# Minibinder mutations against a Eubacteriales response regulator

The target is a response regulator from Eubacteriales, or possibly one domain of it.

Target sequence: MKIAISANQEDAKLLRRLVLDYCTEYNYYPNIELFENRERIIQSMMKISYEIVIVAIDRAKGMEAVKHIHLRNPKANIIWFSDDEDFAGFAFENGVKQFALRPISKEKLEEGLQCSGIMPERSNLCSVHLKG

Starting binder: NPELYKLQSFEKFIVAHRFQDAGDDAGVDRAIAEAARFYQKAVRAGVATPRFIKNVDLTLAELGIDREEAARLADQ

Predicted starting complex, target first:
């Protein structure tokens, strides 16, 4: 599984940590690539198919990133963290699976990963927890 | 649909960022002028919320210009 994160350095590091914590709990071991420059992710997508792309870029630069990612790979599951709910309509029209308002939180990211299909099919932890 | 003016303004800001990345200052000014015209339409139509206005101001600041200067470009 390949996951791309398009965000500034601080947000990208936070998102990577949250993604790793969630995925390893469910026995997913993704390859995560960080992109601090929004053009760099498009260049990478010419060679690599990402199952999930997390965007934490505000306003017009975020709109551009989301639109280009969707055009390049319509099957990519896009999670977009933005500063304004006014962009949610644009997000829906451009293939975003989950639009979330800032701040970035564990709960919002986990919801986005679940909506993108990261659910452990063979995890017995849920069964043990219910019995326990 | 007057809500579309808000999105049209931001679509022109996308164009402005692309010209800025290419170092095309005249292209930046033309795209800002177009964004400002859509912004003005949104204001006149009564759909410009305080949040929309703040986001326009933040975007203009990223482009190195304020709303008053953008309005002057729109009048050209």
């Amino acid at each position: 599984m390949k996951i791309a994160i398009s965000a500034n350095q601080e947000d990208a590091k936070l998102l990577r940590r949250l993604v790793l914590d969630y995925c390893t709990e469910y026995n997913y071991y993704p390859n995560i690539e960080l992109f601090e420059n929004r053009e760099r992710i498009i260049q990478s997508m010419m060679k690599i198919s990402y199952e999930i792309v997390i965007v934490a870029i505000d306003r017009a630069k975020g709109m551009e990133a989301v639109k280009h990612i969707h055009l390049r790979n319509p099957k990519a599951n896009i999670i977009w963290f933005s500063d304004d709910e006014d962009f949610a309509g644009f997000a829906f029209e451009n293939g975003v699976k989950q639009f979330a308002l800032r701040p970035i939180s564990k709960e919002k990211l986990e919801e986005g990963l679940q909506c993108s299909g990261i659910m452990p099919e063979r995890s017995n932890l849920c069964s043990v927890h219910l019995k326990g | 649909n007057p809500e579309l003016y808000k999105l049209q303004s931001f679509e022109k800001f996308i164009v402005a960022h692309r010209f800025q990345d290419a170092g095309d200052d005249a292209g930046v000014d033309r795209a800002i002028a177009e964004a400002a015209r859509f912004y003005q339409k949104a204001v006149r139509a009564g759909v410009a919320t305080p949040r929309f206005i703040k986001n326009v101001d933040l975007t203009l600041a990223e482009l190195g210009i304020d709303r008053e200067e953008a309005a002057r470009l729109a009048d050209q």

All structures and binding effects described here are computed predictions, not experimental measurements.

## p.Phe10Met/p.Ile14Ser

Both mutations lie in binder helix 1, where Phe10 rests on target Ala60, Met63 and Phe87, and Ile14 on target Ala60, Met63 and Glu64. The mutant is predicted to bind far more avidly than the starting design and becomes the reference.

Ser14 keeps the same partners, while Met10 trades target Met63 for Arg59. Slimmer side chains may let the helix settle more comfortably, although neither mutation can be credited separately.

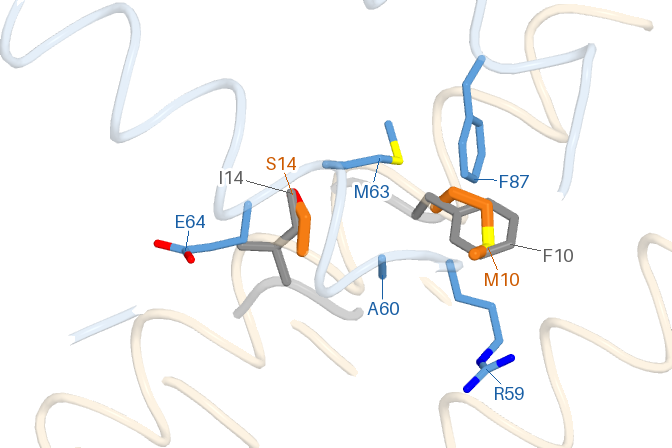
Binder p.Phe10Met/p.Ile14Ser (old side chains gray, new orange) with target Arg59, Ala60, Met63, Glu64 and Phe87 (blue). Each close-up shows one of several predicted models, with close polar atoms joined by dashes; only those that persist from model to model count as bonds in the text.

## p.Glu11Gln

Glu11, in binder helix 1, touches target Met63. Predicted binding holds, and the reference stays.

Gln11 also reaches target Phe90, while binder Met10 loses target Arg59 and Ala60. The charge here seems dispensable.

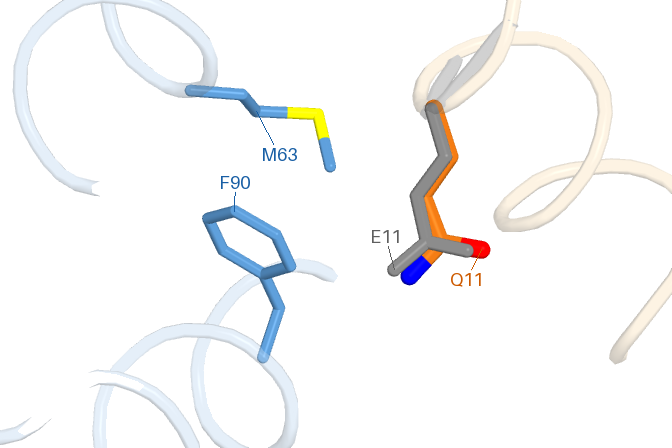
p.Glu11Gln with target Met63 and Phe90.

## p.Leu58Phe

Leu58, in binder helix 3, lies against target Arg59. Computed affinity is essentially flat, so the mutation is set aside.

Phe58 meets the same arginine, and binder Glu62 gains a salt bridge to target Lys61, but Met10 again loses contacts. The ring apparently offers no net advantage.

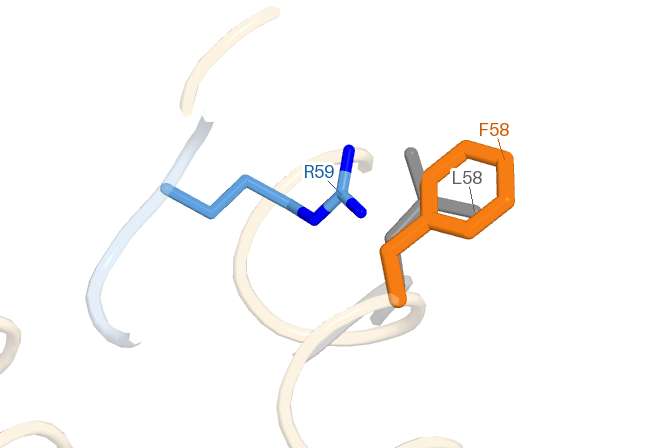
p.Leu58Phe with target Arg59.

## p.Leu7Ile

Leu7, in binder helix 1, contacts target Phe87. The mutant should bind about as well as the reference, which is retained.

Ile7 adds target Met63 and Phe90 without evident benefit. Either aliphatic shape seems to suit this hydrophobic patch.

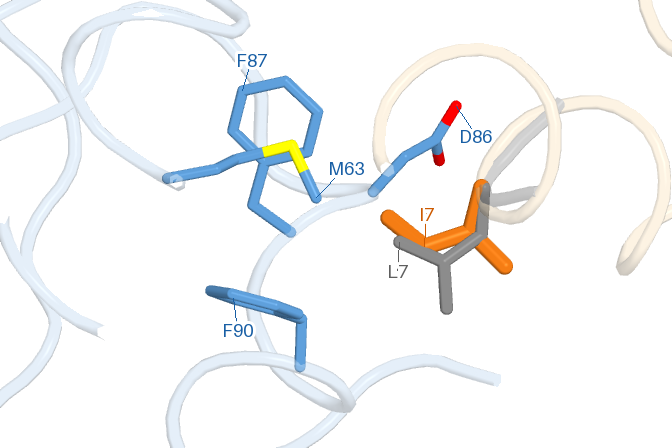
p.Leu7Ile with target Met63, Asp86, Phe87 and Phe90.

## p.Ser14Thr

Binder Ser14 sits against target Ala60, Met63 and Glu64. Predicted binding worsens sharply, and serine stays.

Thr14 loses target Met63, and contacts shift along both binder helices. Threonine, like the original isoleucine, branches at its β-carbon, suggesting that this site has little room so near the backbone.

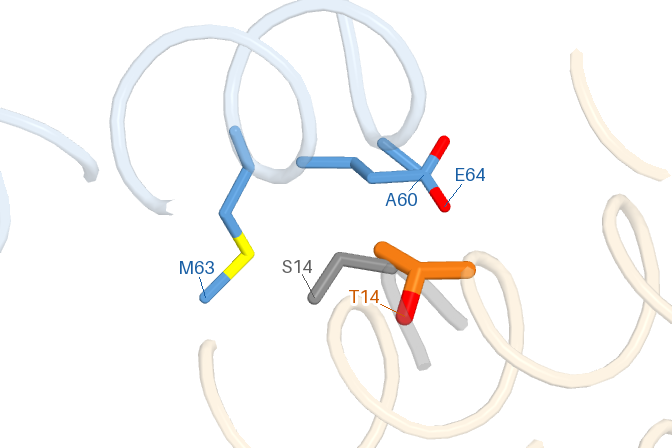
p.Ser14Thr with target Ala60, Met63 and Glu64.

## p.Met10Phe/p.Glu11Met

Binder Met10 touches target Arg59, Ala60 and Phe87, and Glu11 touches target Met63. Computed affinity is far down, and the pair is dropped.

Met11 keeps its partner, but Phe10 retains only target Phe87. A rigid ring may fit less well than flexible methionine, though a cost from Met11 cannot be excluded.

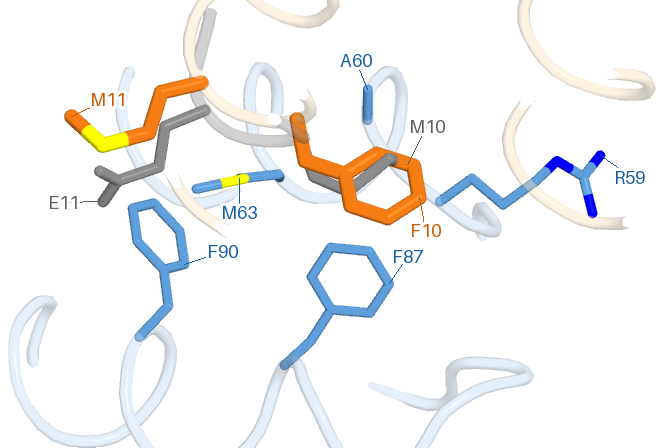
p.Met10Phe/p.Glu11Met with target Arg59, Ala60, Met63, Phe87 and Phe90.

## p.His17Phe

His17, in binder helix 1, rests on target Ala60 and Lys61. This candidate should bind more avidly and becomes the reference.

Phe17 keeps both partners and adds target Glu64, although binder Met10 slips from target Arg59 and Ala60. A nonpolar ring probably covers the alanine and the aliphatic stems of the charged residues better than histidine does.

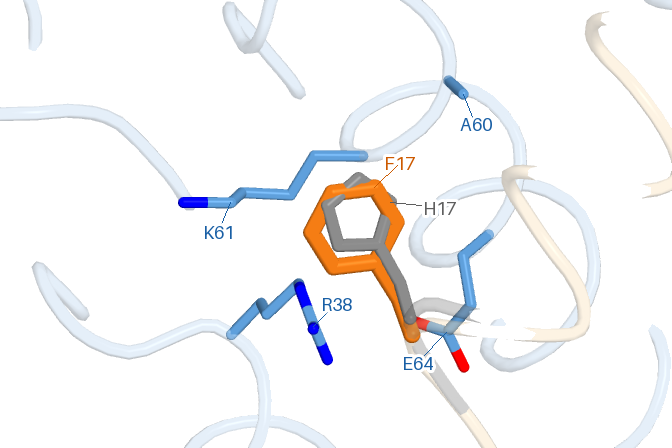
p.His17Phe with target Arg38, Ala60, Lys61 and Glu64.

## p.Glu62Leu

Glu62, in binder helix 3, forms a salt bridge with target Arg59 and leans on target Lys61. Predicted binding worsens greatly, and glutamate is kept.

The mutant cannot be placed reliably on the target. Leucine offers no countercharge to these two basic residues, which likely accounts for the loss.

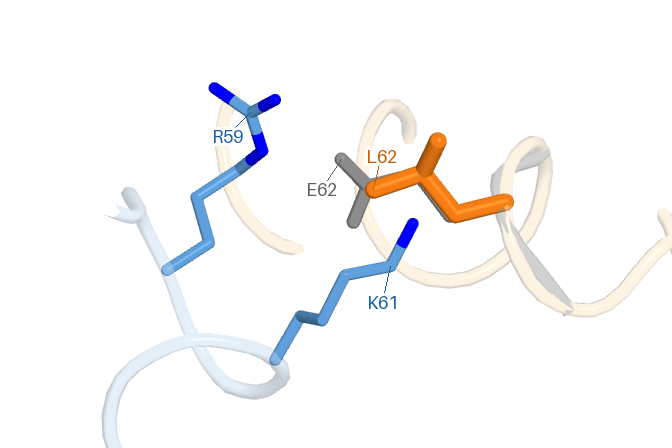
p.Glu62Leu laid onto the reference pose, with target Arg59 and Lys61.

## p.Lys6Arg

Lys6, in binder helix 1, makes a salt bridge with target Asp86. Computed affinity is up, and this candidate becomes the reference.

Arg6 preserves the bridge, and binder Met10 regains target Arg59 and Ala60. The guanidinium group can engage both carboxylate oxygens, which may steady this end of the helix.

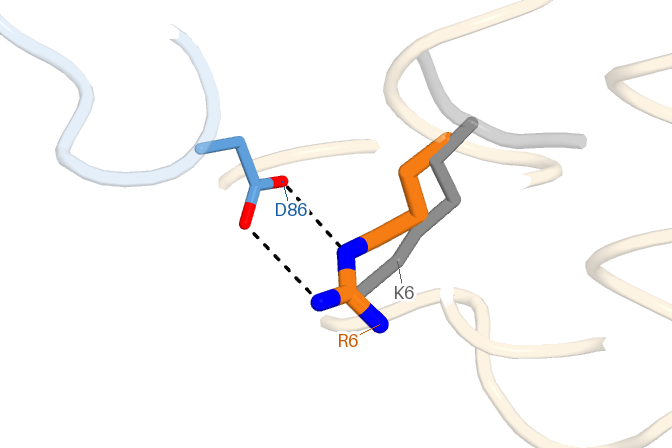
p.Lys6Arg with target Asp86.

## p.Phe17Trp/p.Glu62Trp

In the reference, binder Phe17 contacts target Arg38, Ala60, Lys61 and Glu64, while Glu62 pairs with target Arg59. The mutant should bind far less avidly and is discarded.

No dependable binding pose emerges. Removing Glu62 may be explanation enough, so the tolerance for tryptophan at position 17 remains unknown.

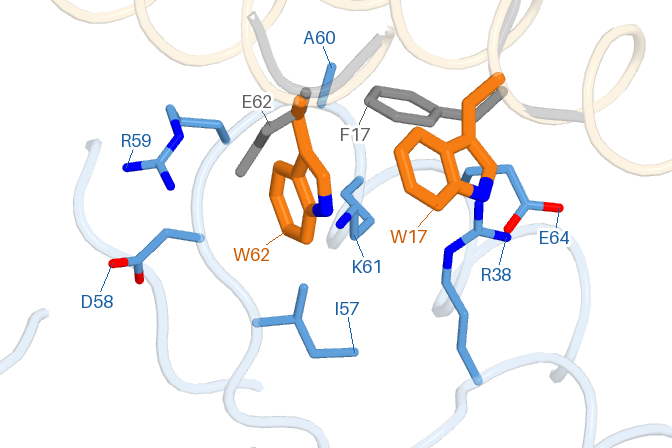
p.Phe17Trp/p.Glu62Trp laid onto the reference pose, with target residues including Arg38, Arg59, Ala60, Lys61 and Glu64.

## p.Arg6Lys/p.Asp21Glu

Binder Arg6 pairs with target Asp86. Asp21, farther along helix 1, pairs with target Arg38 while lying near target Glu39 and Glu64. Predicted binding worsens, and the reference stands.

Both salt bridges disappear: Lys6 has no stable partner, and Glu21 remains beside the two acids. Conserving charge does not necessarily conserve geometry. Since lysine was already the less favored residue at position 6, the share due to Glu21 is uncertain.

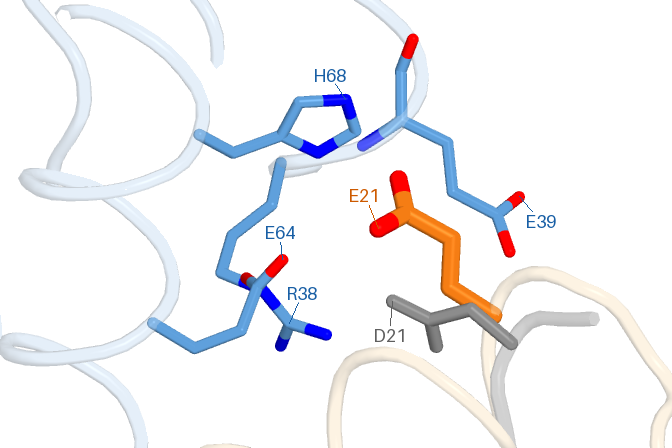
The p.Asp21Glu mutation with target Arg38, Glu39, Glu64 and His68.

## p.Phe17Lys

Binder Phe17 lies against target Arg38, Ala60, Lys61 and Glu64. Computed affinity falls steeply, and phenylalanine stays.

The modelled complex has no trustworthy arrangement. Lysine removes the flat packing surface and would bring positive charge near target Arg38 and Lys61, and either change could be costly.

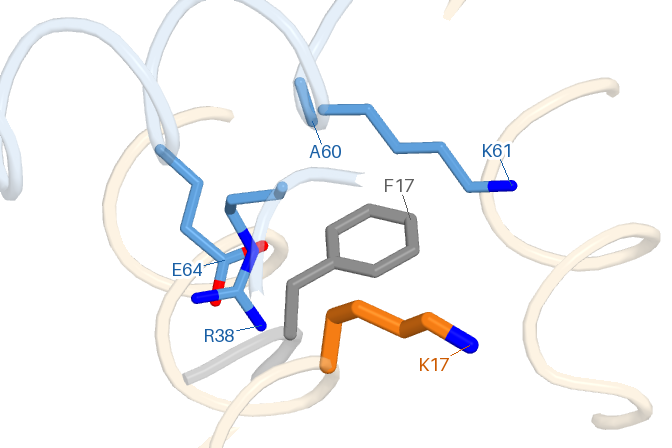
p.Phe17Lys with target Arg38, Ala60, Lys61 and Glu64.

## p.Asn55Lys

Asn55, in binder helix 3, touches target Arg59 and hydrogen-bonds to target Asp83. The mutant should bind much as the reference does and is not adopted.

Lys55 forms a salt bridge with target Asp84 and a hydrogen bond to the Asp83 backbone, while binder Met10 loses target Arg59 and Ala60. The new polar bonds may only just repay the lost packing and the cost of shedding water.

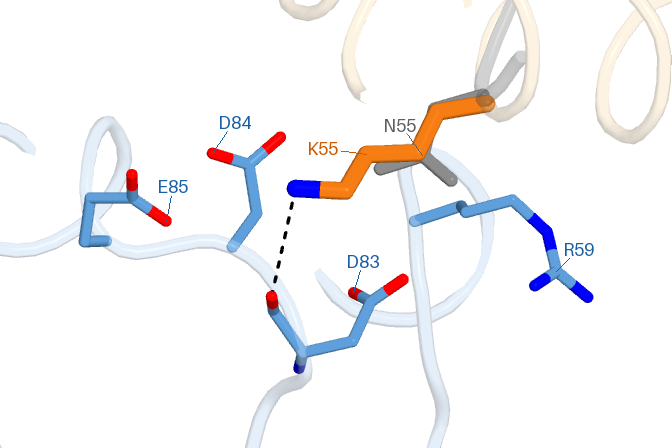
p.Asn55Lys with target Arg59, Asp83, Asp84 and Glu85.

## p.Met10Asp/p.Glu62Ala

Binder Met10 nestles among target Arg59, Ala60, Met63 and Phe87, and Glu62 bridges to target Arg59. Predicted binding worsens severely, and neither mutation is kept.

The prediction yields no convincing complex. Aspartate would place a charge on a largely hydrophobic patch and alanine removes the salt bridge, but their effects cannot be separated.

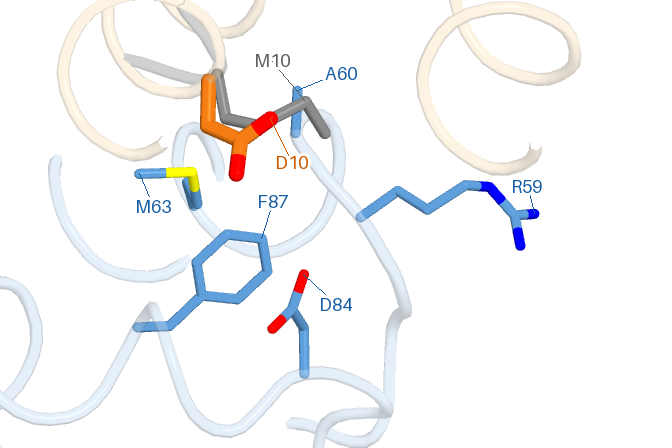
The p.Met10Asp mutation laid onto the reference pose, with target Arg59, Ala60, Met63, Asp84 and Phe87.

## p.Phe13Met/p.Glu62Tyr

Phe13, in binder helix 1, only grazes target Ala60, whereas binder Glu62 engages target Arg59 and Lys61. Computed affinity drops far below that of the reference, which remains.

Met13 is just as peripheral, and Tyr62 merely brushes target Arg59. The missing salt bridge is the likelier cause, although Met13 is not tested alone.

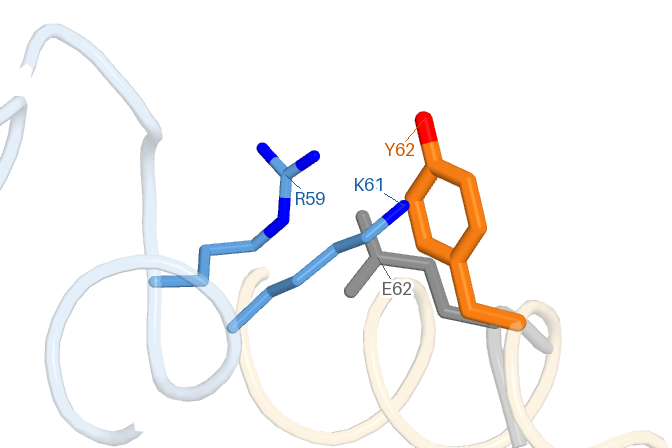
The p.Glu62Tyr mutation with target Arg59 and Lys61.

## p.Thr59Ile/p.Glu62Arg

In binder helix 3, Thr59 has only glancing contact with target Arg59 and Ala60, and Glu62 pairs with that arginine. The mutant should bind much less avidly and is set aside.

Its position on the target is unresolved. Arg62 would face two positive target residues, Arg59 and Lys61, plausibly turning attraction into repulsion and masking any effect of Ile59.

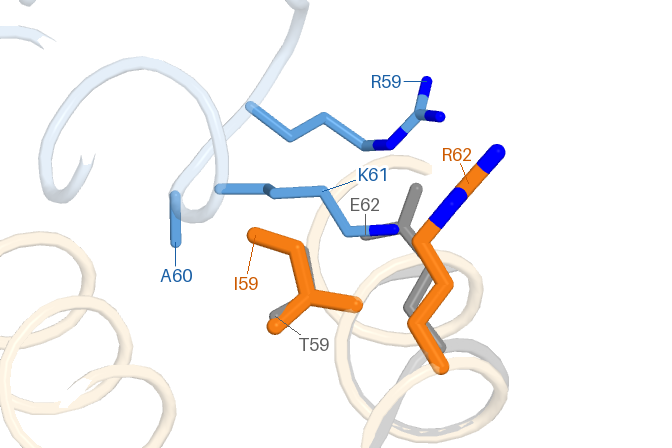
p.Thr59Ile/p.Glu62Arg laid onto the reference pose, with target Arg59, Ala60 and Lys61.

## p.Arg51Ile/p.Leu58Pro

In binder helix 3, Arg51 skims target Asp83 and Asp84, and Leu58 rests on target Arg59. Predicted binding holds, leaving the reference in place.

Ile51 settles against target Asp84, and Pro58 still touches Arg59. Both sites appear permissive, though the contacts do not explain why proline, which usually disturbs helices, is tolerated.

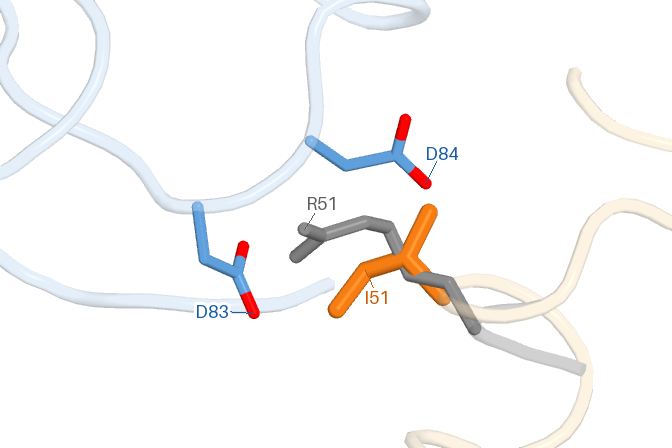
The p.Arg51Ile mutation with target Asp83 and Asp84.

## p.Arg18Asp

Arg18, in binder helix 1, lies along target Glu64 and forms a salt bridge with it. Computed affinity is down, so arginine stays.

Asp18 finds a salt bridge to target Lys67 and a hydrogen bond to target His68, but sits near the like-charged Glu64. That repulsion, with packing lost at binder Met10 and Asp21, probably outweighs the new bonds.

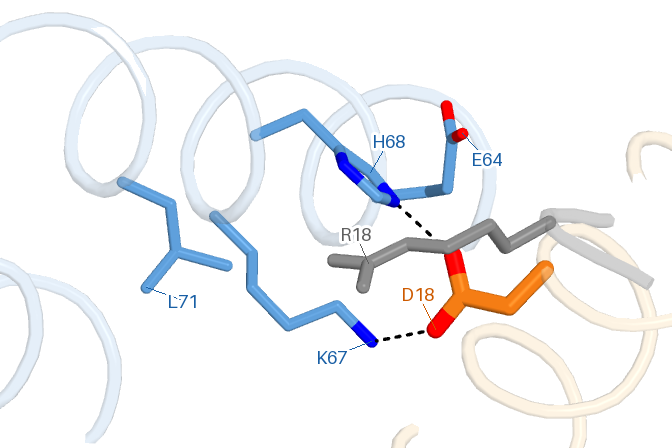
p.Arg18Asp with target Glu64, Lys67, His68 and Leu71.

## p.Glu11Asp/p.Phe13Tyr

Binder Glu11 touches target Met63 and Phe90 near the like-charged Glu93, while Phe13 grazes target Ala60. The mutant should bind about as avidly as the reference and is not carried forward.

Asp11 exchanges its packing for a salt bridge to target Lys67, apparently an even trade. Tyr13 remains marginal.

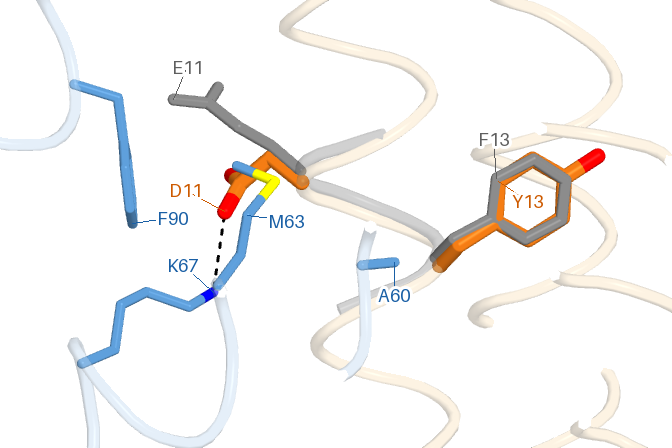
p.Glu11Asp/p.Phe13Tyr with target Ala60, Met63, Lys67 and Phe90.

## The final design and the target's preferences

The best design carries p.Lys6Arg/p.Phe10Met/p.Ile14Ser/p.His17Phe. Its interface is modelled with confidence, and it is predicted to bind far better than the starting binder.

Final binder: NPELYRLQSMEKFSVAFRFQDAGDDAGVDRAIAEAARFYQKAVRAGVATPRFIKNVDLTLAELGIDREEAARLADQ

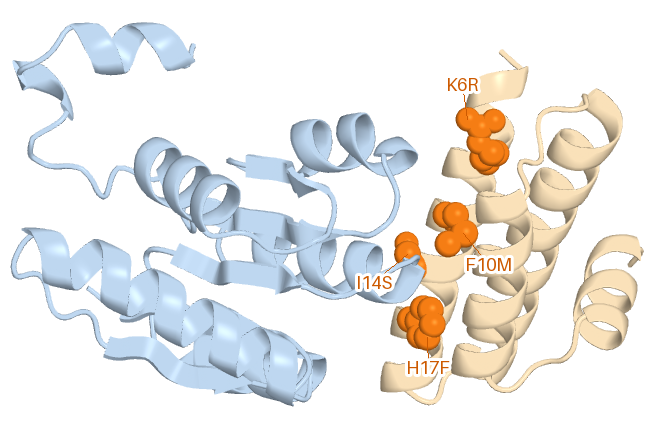
The final complex, with the target pale blue, the binder pale orange and the mutated side chains as orange spheres.

The predictions favor a close fit of binder helix 1 across target Ala60, Met63 and Phe87. That means small, unbranched serine at binder position 14, a nonpolar phenylalanine ring at 17 and, on evidence from paired mutations only, flexible methionine at 10.

Around this core, the predictions favor complementary charges. Binder Glu62 opposite target Arg59 stands out, since every candidate lacking it fares far worse. Arginine is preferred at position 6 for target Asp86 and at 18 for target Glu64. Asp21 pairs with target Arg38, though it is never varied alone.

Binder positions 7, 11, 13, 51, 55 and 58 each accept some change with little predicted effect, even when contacts are added. The changes to avoid are β-branching at 14, lysine at 17, an acid at 18, loss of the carboxylate at 62 and, less certainly, a ring or an acid at 10.